# Fitting a nanobody to a stress-response barrel protein

The target was a stress-response A/B barrel domain-containing protein from Cytophagales. Its binding site was a mostly helical surface, bordered by a loop and a short stretch of strand.

Target sequence: MIHQVFFWLKPGEDVKDFLKEASVLGKCKTVAKSYMGVPAPTEARDVVDHSYQVACTLFFDSIEDQNIYQTDPEHLKFIERNSNKWASVKVYDFVV

Starting nanobody: QVQLVESGGGLVQAGGSLRLSCAASGFTLSDYIMNWFRRAPGKEREFVAAISPNGRYIFYTDSVQGRFTISRDHAKNTVSLQMNSLRPEDTAVYYCAALRFRDNHYYFYWGQGTRVTVSA

Predicted structure:
Amino acid sequence: MIHQVFFWLKPGEDVKDFLKEASVLGKCKTVAKSYMGVPAPTEARDVVDHSYQVACTLFFDSIEDQNIYQTDPEHLKFIERNSNKWASVKVYDFVV
Amino acid sequence: QVQLVESGGGLVQAGGSLRLSCAASGFTLSDYIMNWFRRAPGKEREFVAAISPNGRYIFYTDSVQGRFTISRDHAKNTVSLQMNSLRPEDTAVYYCAALRFRDNHYYFYWGQGTRVTVSA
């Protein structure tokens, strides 16, 4: 089960610092694998959305593991410290 | 009006116990992750304990593991923190916090805090 999150940051927020903060999410107990990144410098096409600042991809072995992640102290601390930094967020959860 | 109110703080000697309670009015806590945070004098607020909406997932910071117990009571619309074997370093203002993700945003509702002082 894959949990994908795209962050649009408020004007003036430091993308590099936010990326570093978000990397801690991969240390949550039930996260099997994680990637944190920025938009790739690919050609602009109508179907490509380069407008976000940070992408976060977390792999879970099950939906249950994602439920446990929601209450993980590292996730809660990340939200407490950083949720005021984004203007919006979009989440896509999918199974393979 | 949405409100969280903490109670049960006070002065206690080291080794003693206190039970903190947090009551919600104006909303139902059933869908919220409930948290306790604390702020010691001159320090930043730190995580203490959390409990999931259904109570299945419970976490503690390492320094309180085995001494503190978080619990929730859906019928009373409350969350509690039983604090045993208290130490002087547990001295802080304790804050109840309710967290929910809705409409692509995280919503923290904070109480005003209750003071706990642990004397040597």
């Amino acid at each position: 089960m894959i949990h994908q999150v795209f962050f649009w940051l408020k004007p003036g927020e430091d993308v590099k610092d936010f990326l570093k903060e978000a990397s801690v999410l991969g240390k949550c107990k039930t996260v099997a694998k994680s990637y944190m990144g920025v938009p790739a410098p690919t050609e602009a096409r109508d179907v490509v959305d380069h407008s976000y600042q940070v992408a976060c991809t977390l792999f879970f072995d099950s939906i249950e593991d994602q439920n446990i992640y929601q209450t993980d102290p590292e996730h809660l601390k990340f939200i407490e410290r950083n949720s005021n930094k984004w203007a919006s967020v979009k989440v896509y959860d999918f199974v393979v | 009006q949405v409100q969280l109110v903490e109670s049960g703080g006070g002065l206690v000697q080291a080794g003693g116990s206190l039970r903190l309670s947090c009551a919600a009015s104006g909303f139902t806590l059933s869908d919220y992750i409930m948290n306790w945070f604390r702020r010691a004098p001159g320090k930043e607020r730190e995580f203490v304990a959390a409990i999931s909406p259904n109570g299945r997932y419970i976490f503690y910071t390492d320094s309180v593991q085995g001494r503190f117990t978080i619990s929730r009571d859906h019928a009373k619309n409350t969350v509690s923190l039983q604090m045993n074997s208290l130490r002087p370093e547990d001295t802080a203002v304790y804050y109840c916090a309710a967290l929910r993700f809705r409409d692509n945003h995280y919503y923290f509702y904070w109480g005003q805090g209750t003071r706990v002082t642990v004397s040597a």

All structures and binding effects here were computed, not measured. Residues are numbered sequentially along each chain, without an antibody scheme.

At the start, the nanobody's CDR1 and CDR2 loops lay mainly against the target between E64 and L76. Framework residues met target P73, K77 and E80, while CDR3 reached target I79, E80, W86 and V89. Each trial added mutations to the best design so far, called the reference.

## CDR3 and the target's strand

Trial 1 made N54->G + N104->P + H105->L. Binder N54 had no stable contact, N104 grazed target W86 and V89, and H105 grazed target A87. Predicted binding was greatly improved, and this became the reference. The new residues made little contact, but binder F101 gained target Q70 and F108 gained target L76. Proline may have helped shape CDR3, though no mutation was isolated.

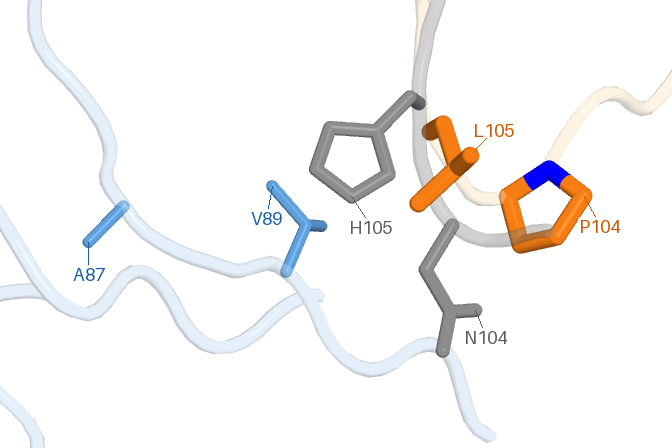
N104->P and H105->L beside target A87 and V89, with old side chains gray, new ones orange and target residues blue. Throughout, dashed lines are the polar contacts of just the one model drawn; only those that persist from model to model count as bonds in the text.

Trial 2 made A50->Q + R102->Y + Y106->I. Binder A50 brushed target T71 and L76, R102 had no partner, and Y106 rested against target I79, W86, V89 and V91. The variant ranked far lower. It could not be placed reliably, perhaps because glutamine crowded the helical face or an aromatic contact was lost.

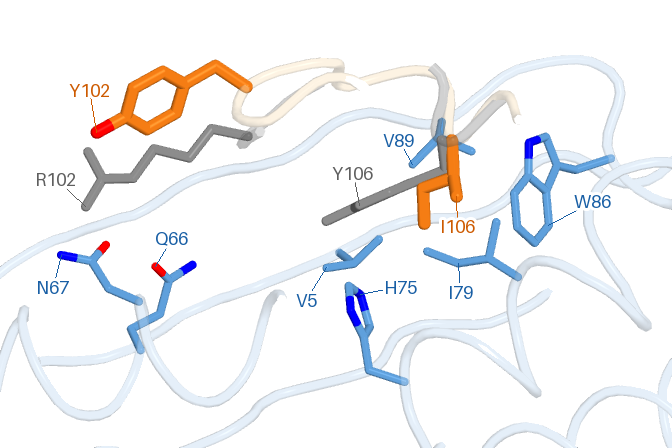
Y106->I and R102->Y overlaid on the reference pose, with target residues including I79, W86 and V89.

Trial 3 made A50->T + Y106->W + F108->Y, revisiting two of those positions along with F108, which covered target L76, I79 and E80. Predicted binding was essentially unchanged, and the reference stayed. Threonine met target L76, tryptophan met target V5, W86, V89 and V91, and tyrosine hydrogen-bonded to the backbone of target L76. A small residue and two aromatic rings apparently remained a reasonable fit.

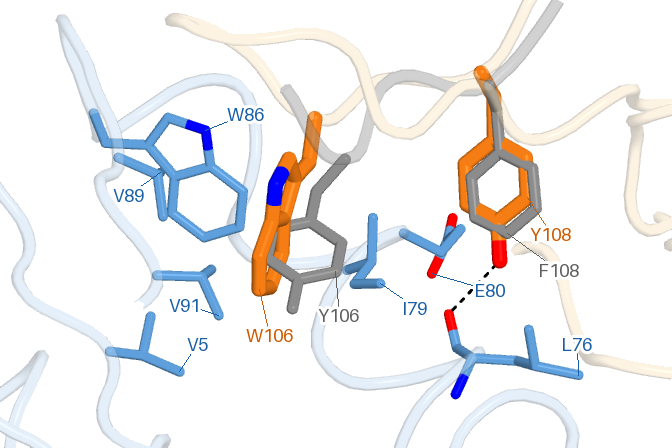
Y106->W and F108->Y with target residues including L76, I79, E80 and W86.

Trial 4 made R100->N + F101->P + Y107->R. Only F101 had a steady contact, with target Q70. The combination was computed to be favorable and became the reference. Proline gave up that contact, and R107 only skimmed target S83. However, binder L105 now lay against target W86 and S88, with a backbone hydrogen bond to W86, while binder Y106 left W86 and V89. This suggests that the loop settled differently.

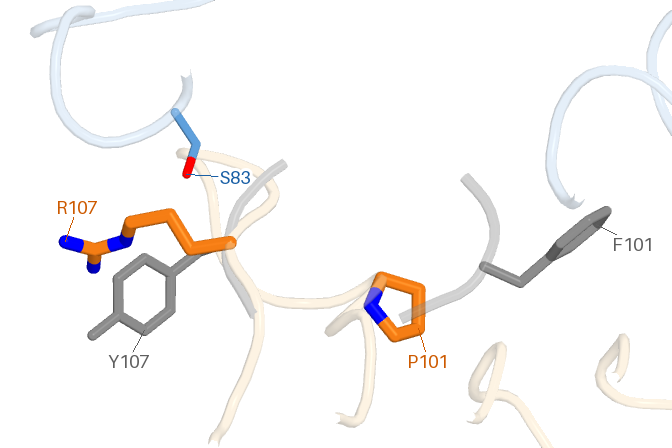
F101->P and Y107->R near target S83, with the previous binder overlaid on the new pose.

## The helical face and the surrounding loops

Trial 5 made Y57->L + L99->V + Y106->L. Binder Y57 hydrogen-bonded to target E64 and leaned on N67 and I68. Binder L99 and Y106 shared target I79, and Y106 also hydrogen-bonded to target Q70. Predicted binding was sharply reduced. Both hydrogen bonds vanished, as leucine has no hydroxyl, and the shorter valine lost I79. Any of these losses could have mattered.

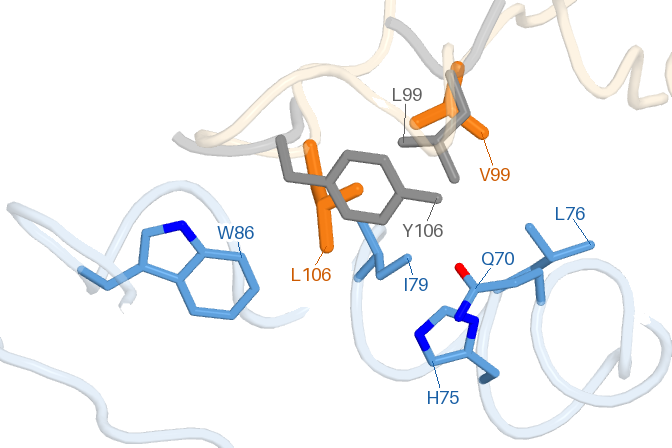
Y106->L and L99->V with target Q70, H75, L76, I79 and W86.

Trial 6 made T28->S + S30->R + G54->D, all at positions without lasting target contacts. The set was predicted to be tolerated, with no clear gain, and was not kept. The new residues also stayed clear of the target, which probably left room for their charges.

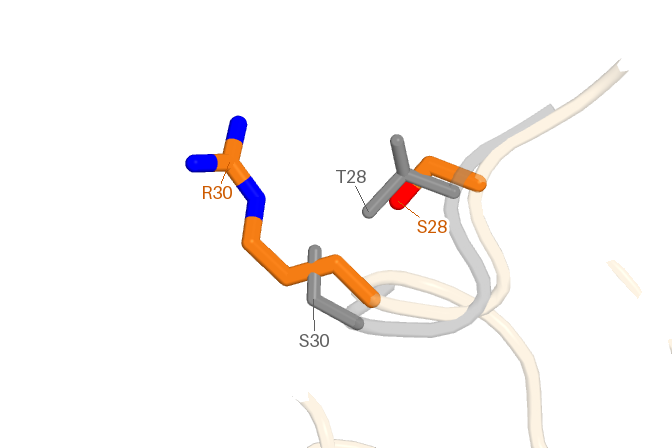
T28->S and S30->R, with no target residue close enough to draw.

Trial 7 made T28->S + M34->A + R102->G, again changing residues with no steady partner. It ranked lower. The replacements made no contacts, but binder L105 lost its packing against target W86 and S88. Since serine had been tolerated, suspicion fell on alanine loosening the nanobody's core or glycine making CDR3 too flexible.

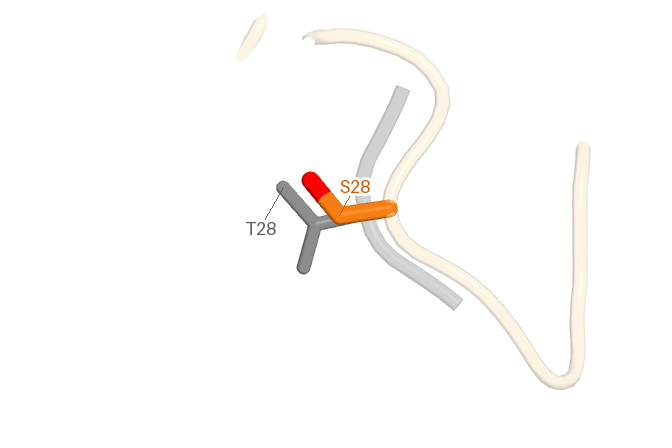
T28->S, with no target residue in drawing range.

Trial 8 made I33->F + L105->Y + R107->I. Binder I33 sat against target Q70, T71 and L76, L105 against target W86 and S88, and R107 near target S83. The set was predicted to be very damaging. Although I107 met S83, F33 retained only Q70 and Y105 only the backbone hydrogen bond. The rings may have fitted poorly where branched side chains had nested.

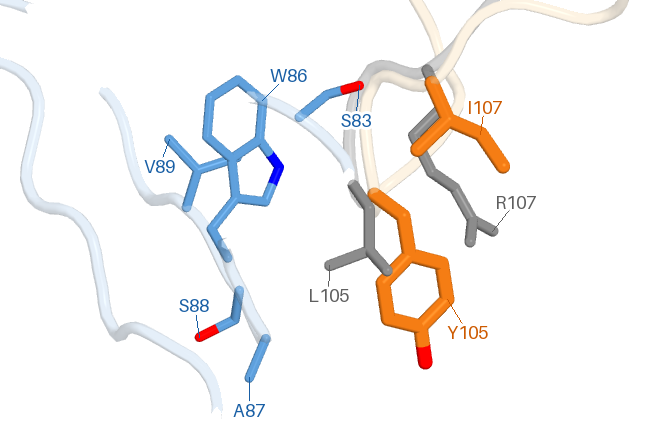
L105->Y and R107->I with target S83 and W86 through V89.

Trial 9 made Y57->R + L99->V + R107->A. Tyrosine had engaged target E64, N67 and I68, leucine had covered target I79, and arginine had grazed target S83. The variant was expected to reduce affinity substantially. Binder R57 formed a salt bridge with E64 but lost N67, and valine again missed I79. The new charge pair seemingly could not offset the lost packing.

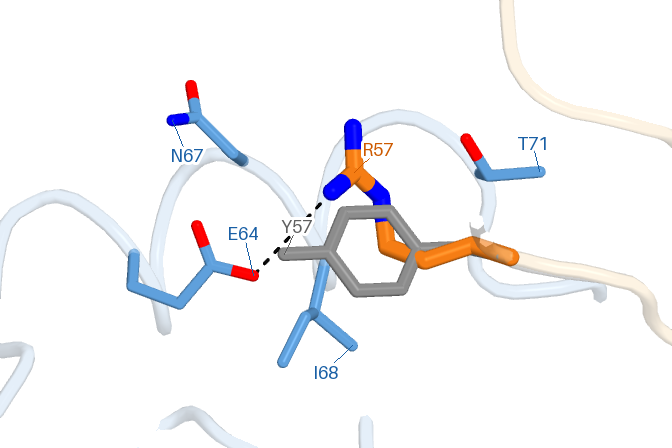
Y57->R with target E64, N67, I68 and T71.

## From target L76 toward W86

Trial 10 made I33->E + N35->Y + F108->M. Binder I33 and F108 both counted target L76 among their contacts, while N35 just brushed it. The set was computed to be strongly unfavorable. No dependable pose emerged, though a charge and a bulky ring beside this hydrophobic patch were plausible causes.

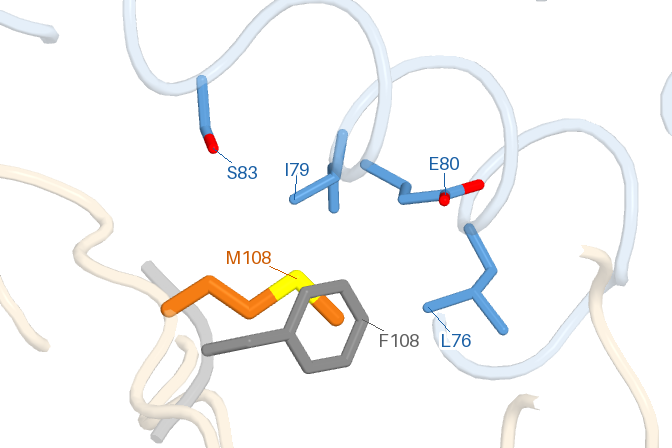
F108->M with target L76, I79, E80 and S83.

Trial 11 made P104->N + L105->H + R107->K. Leucine had rested on target W86 and S88, while proline and arginine skimmed target V89 and S83, respectively. Predicted binding was reduced. Histidine kept the backbone hydrogen bond and added one to the backbone of target A87, but lost leucine's packing. Lysine met S83 and approached target K10, where like charges may have repelled.

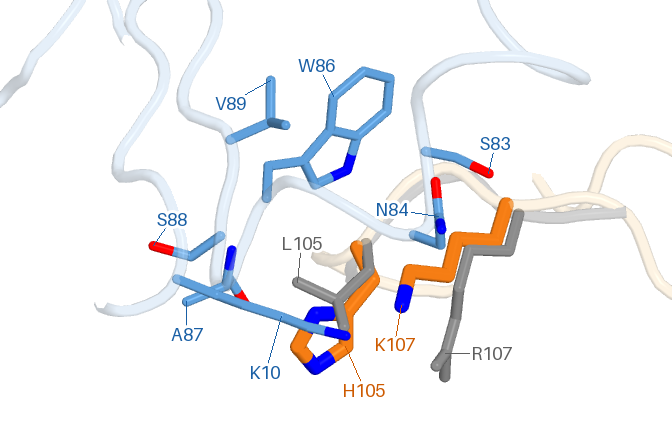
L105->H and R107->K with target residues including K10, S83, W86 and A87.

Trial 12 made A50->Y + L105->Q + F108->Y. Alanine had lain near target T71 and L76, leucine on target W86 and S88, and phenylalanine across target L76, I79 and E80. The variant ranked far lower, and its placement was uncertain. Binder Y108 had been tolerated in trial 3, pointing toward crowding at position 50 or polarity at 105.

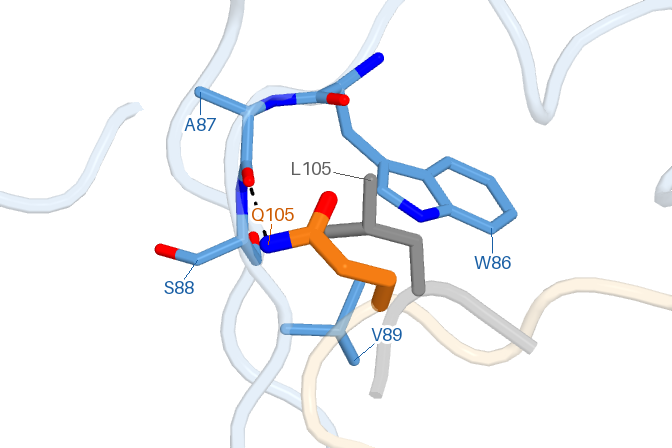
L105->Q with target W86, A87, S88 and V89.

## The helical face from target E64 to E80

Trial 13 made I33->Y + Y57->K + F59->I. Binder F59 had covered target T71, D72 and P73, beside the helical contacts of binder I33 and Y57. The set was predicted to be highly damaging. Without a trustworthy pose the cause stayed unclear, but removing two CDR2 rings could have stripped away much of the packing.

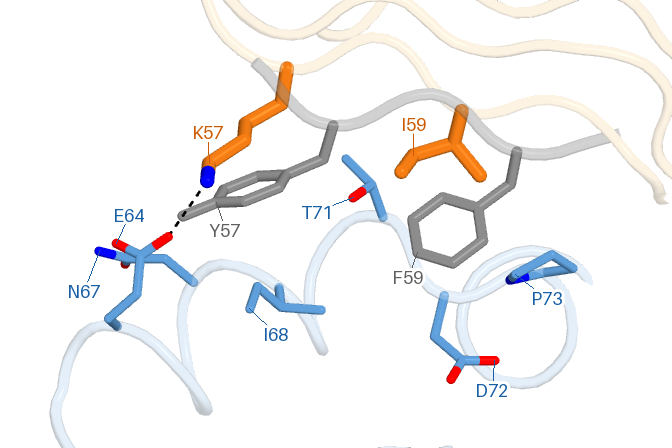
F59->I and Y57->K with target residues including E64, I68, T71 and P73.

Trial 14 made T28->S + R107->G + F108->L. Binder T28 had no partner, R107 grazed target S83, and F108 spanned target L76, I79 and E80. Predicted binding was greatly reduced. Binder L108 no longer reached L76, and L105 lost its packing. A smaller side chain next to a flexible glycine may have unsettled CDR3.

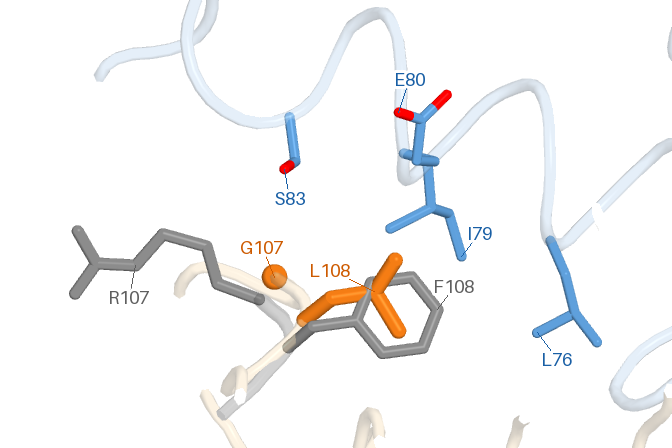
F108->L and R107->G with target L76, I79, E80 and S83.

Trial 15 made I33->H + Y57->L + F59->Y, replacing residues whose target partners included L76, E64 and D72, respectively. It was computed to be unfavorable. All three of those contacts disappeared, and a new hydrogen bond from H33 to target T71 apparently did not compensate.

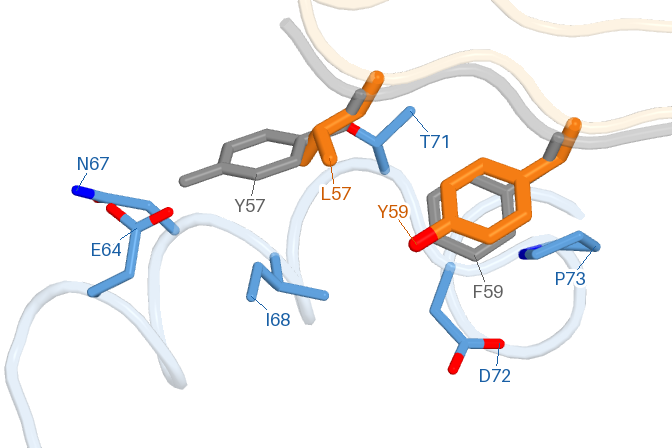
F59->Y and Y57->L with target residues including E64, I68, T71 and D72.

## CDR3 between helix and strand

Trial 16 made Y57->V + L99->F + Y106->K. The tyrosines had hydrogen-bonded to target E64 and Q70, and both L99 and Y106 had touched target I79. The variant ranked far lower. Phenylalanine kept I79 and added target H75, but both hydrogen bonds went, lysine shifted to target V89, and binder L105 lost its packing. Losing the tyrosines plausibly outweighed the added contacts.

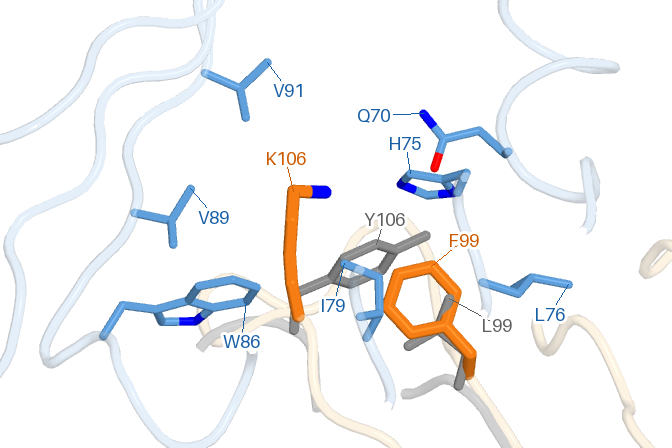
Y106->K and L99->F with target residues including Q70, H75, I79 and V89.

Trial 17 made G54->N + N100->R + L105->H, restoring three starting residues. Of those replaced, only L105 had held the target, at W86 and S88. The set was expected to reduce affinity. Histidine preserved the backbone hydrogen bond without the packing, suggesting that leucine's side chain contributed.

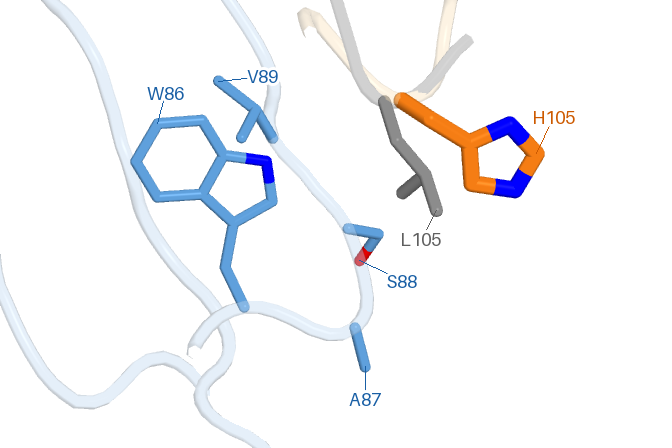
L105->H with target W86, A87, S88 and V89.

Trial 18 made S30->R + P101->L + L105->H. Again, only L105 had steady partners, target W86 and S88. Predicted binding was reduced. Binder L101 reached target Q70, but H105 merely grazed target S83, and Y57 lost its hydrogen bond to target E64. Every return to H105 thus ranked lower, though always alongside other mutations.

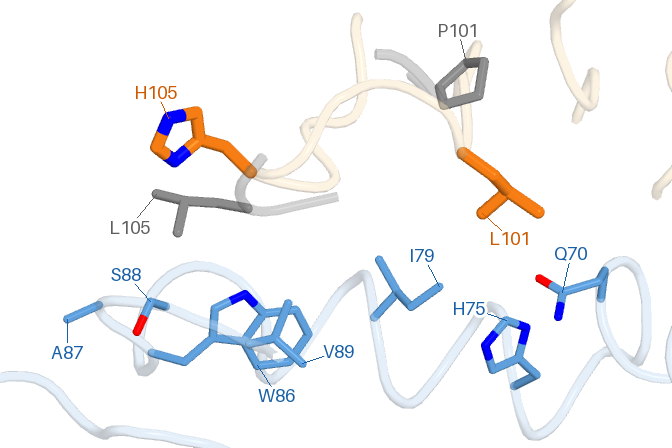
L105->H and P101->L with target residues including Q70, W86 and S88.

## The whole interface

The best design came from trial 4 and ranked far higher than the start, with a confidently predicted interface. It carried N54->G + R100->N + F101->P + N104->P + H105->L + Y107->R.

Final nanobody: QVQLVESGGGLVQAGGSLRLSCAASGFTLSDYIMNWFRRAPGKEREFVAAISPGGRYIFYTDSVQGRFTISRDHAKNTVSLQMNSLRPEDTAVYYCAALNPRDPLYRFYWGQGTRVTVSA

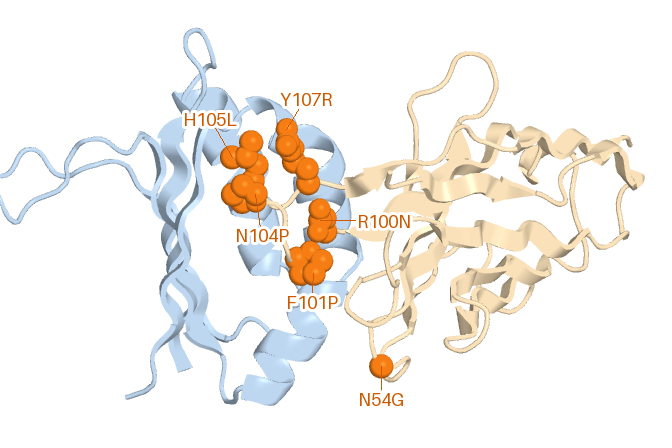
The final complex, with the target pale blue, the binder pale orange and side chains that differ from the start as orange spheres.

The predictions favored hydrophobic cover over target L76 and I79: isoleucine at binder position 33, leucine at 99, and aromatic rings at 106 and 108. In CDR2 they favored Y57, hydrogen-bonded to target E64, and F59 over target T71 to P73. Salt bridges from binder R56 to target E64 and binder R45 to target E80 persisted, as did packing by framework F37, F47 and W110, but these positions were never varied.

Toward the strand, the favored CDR3 had prolines at 101 and 104 and a leucine at 105 lying against target W86 and S88. Because mutations came in groups, each preference is an inference. With that caution, the predictions argued against bulky residues at binder positions 33 and 50, valine at 99, glycine at 102 or 107, and giving up the rings at 57, 59, 106 or 108.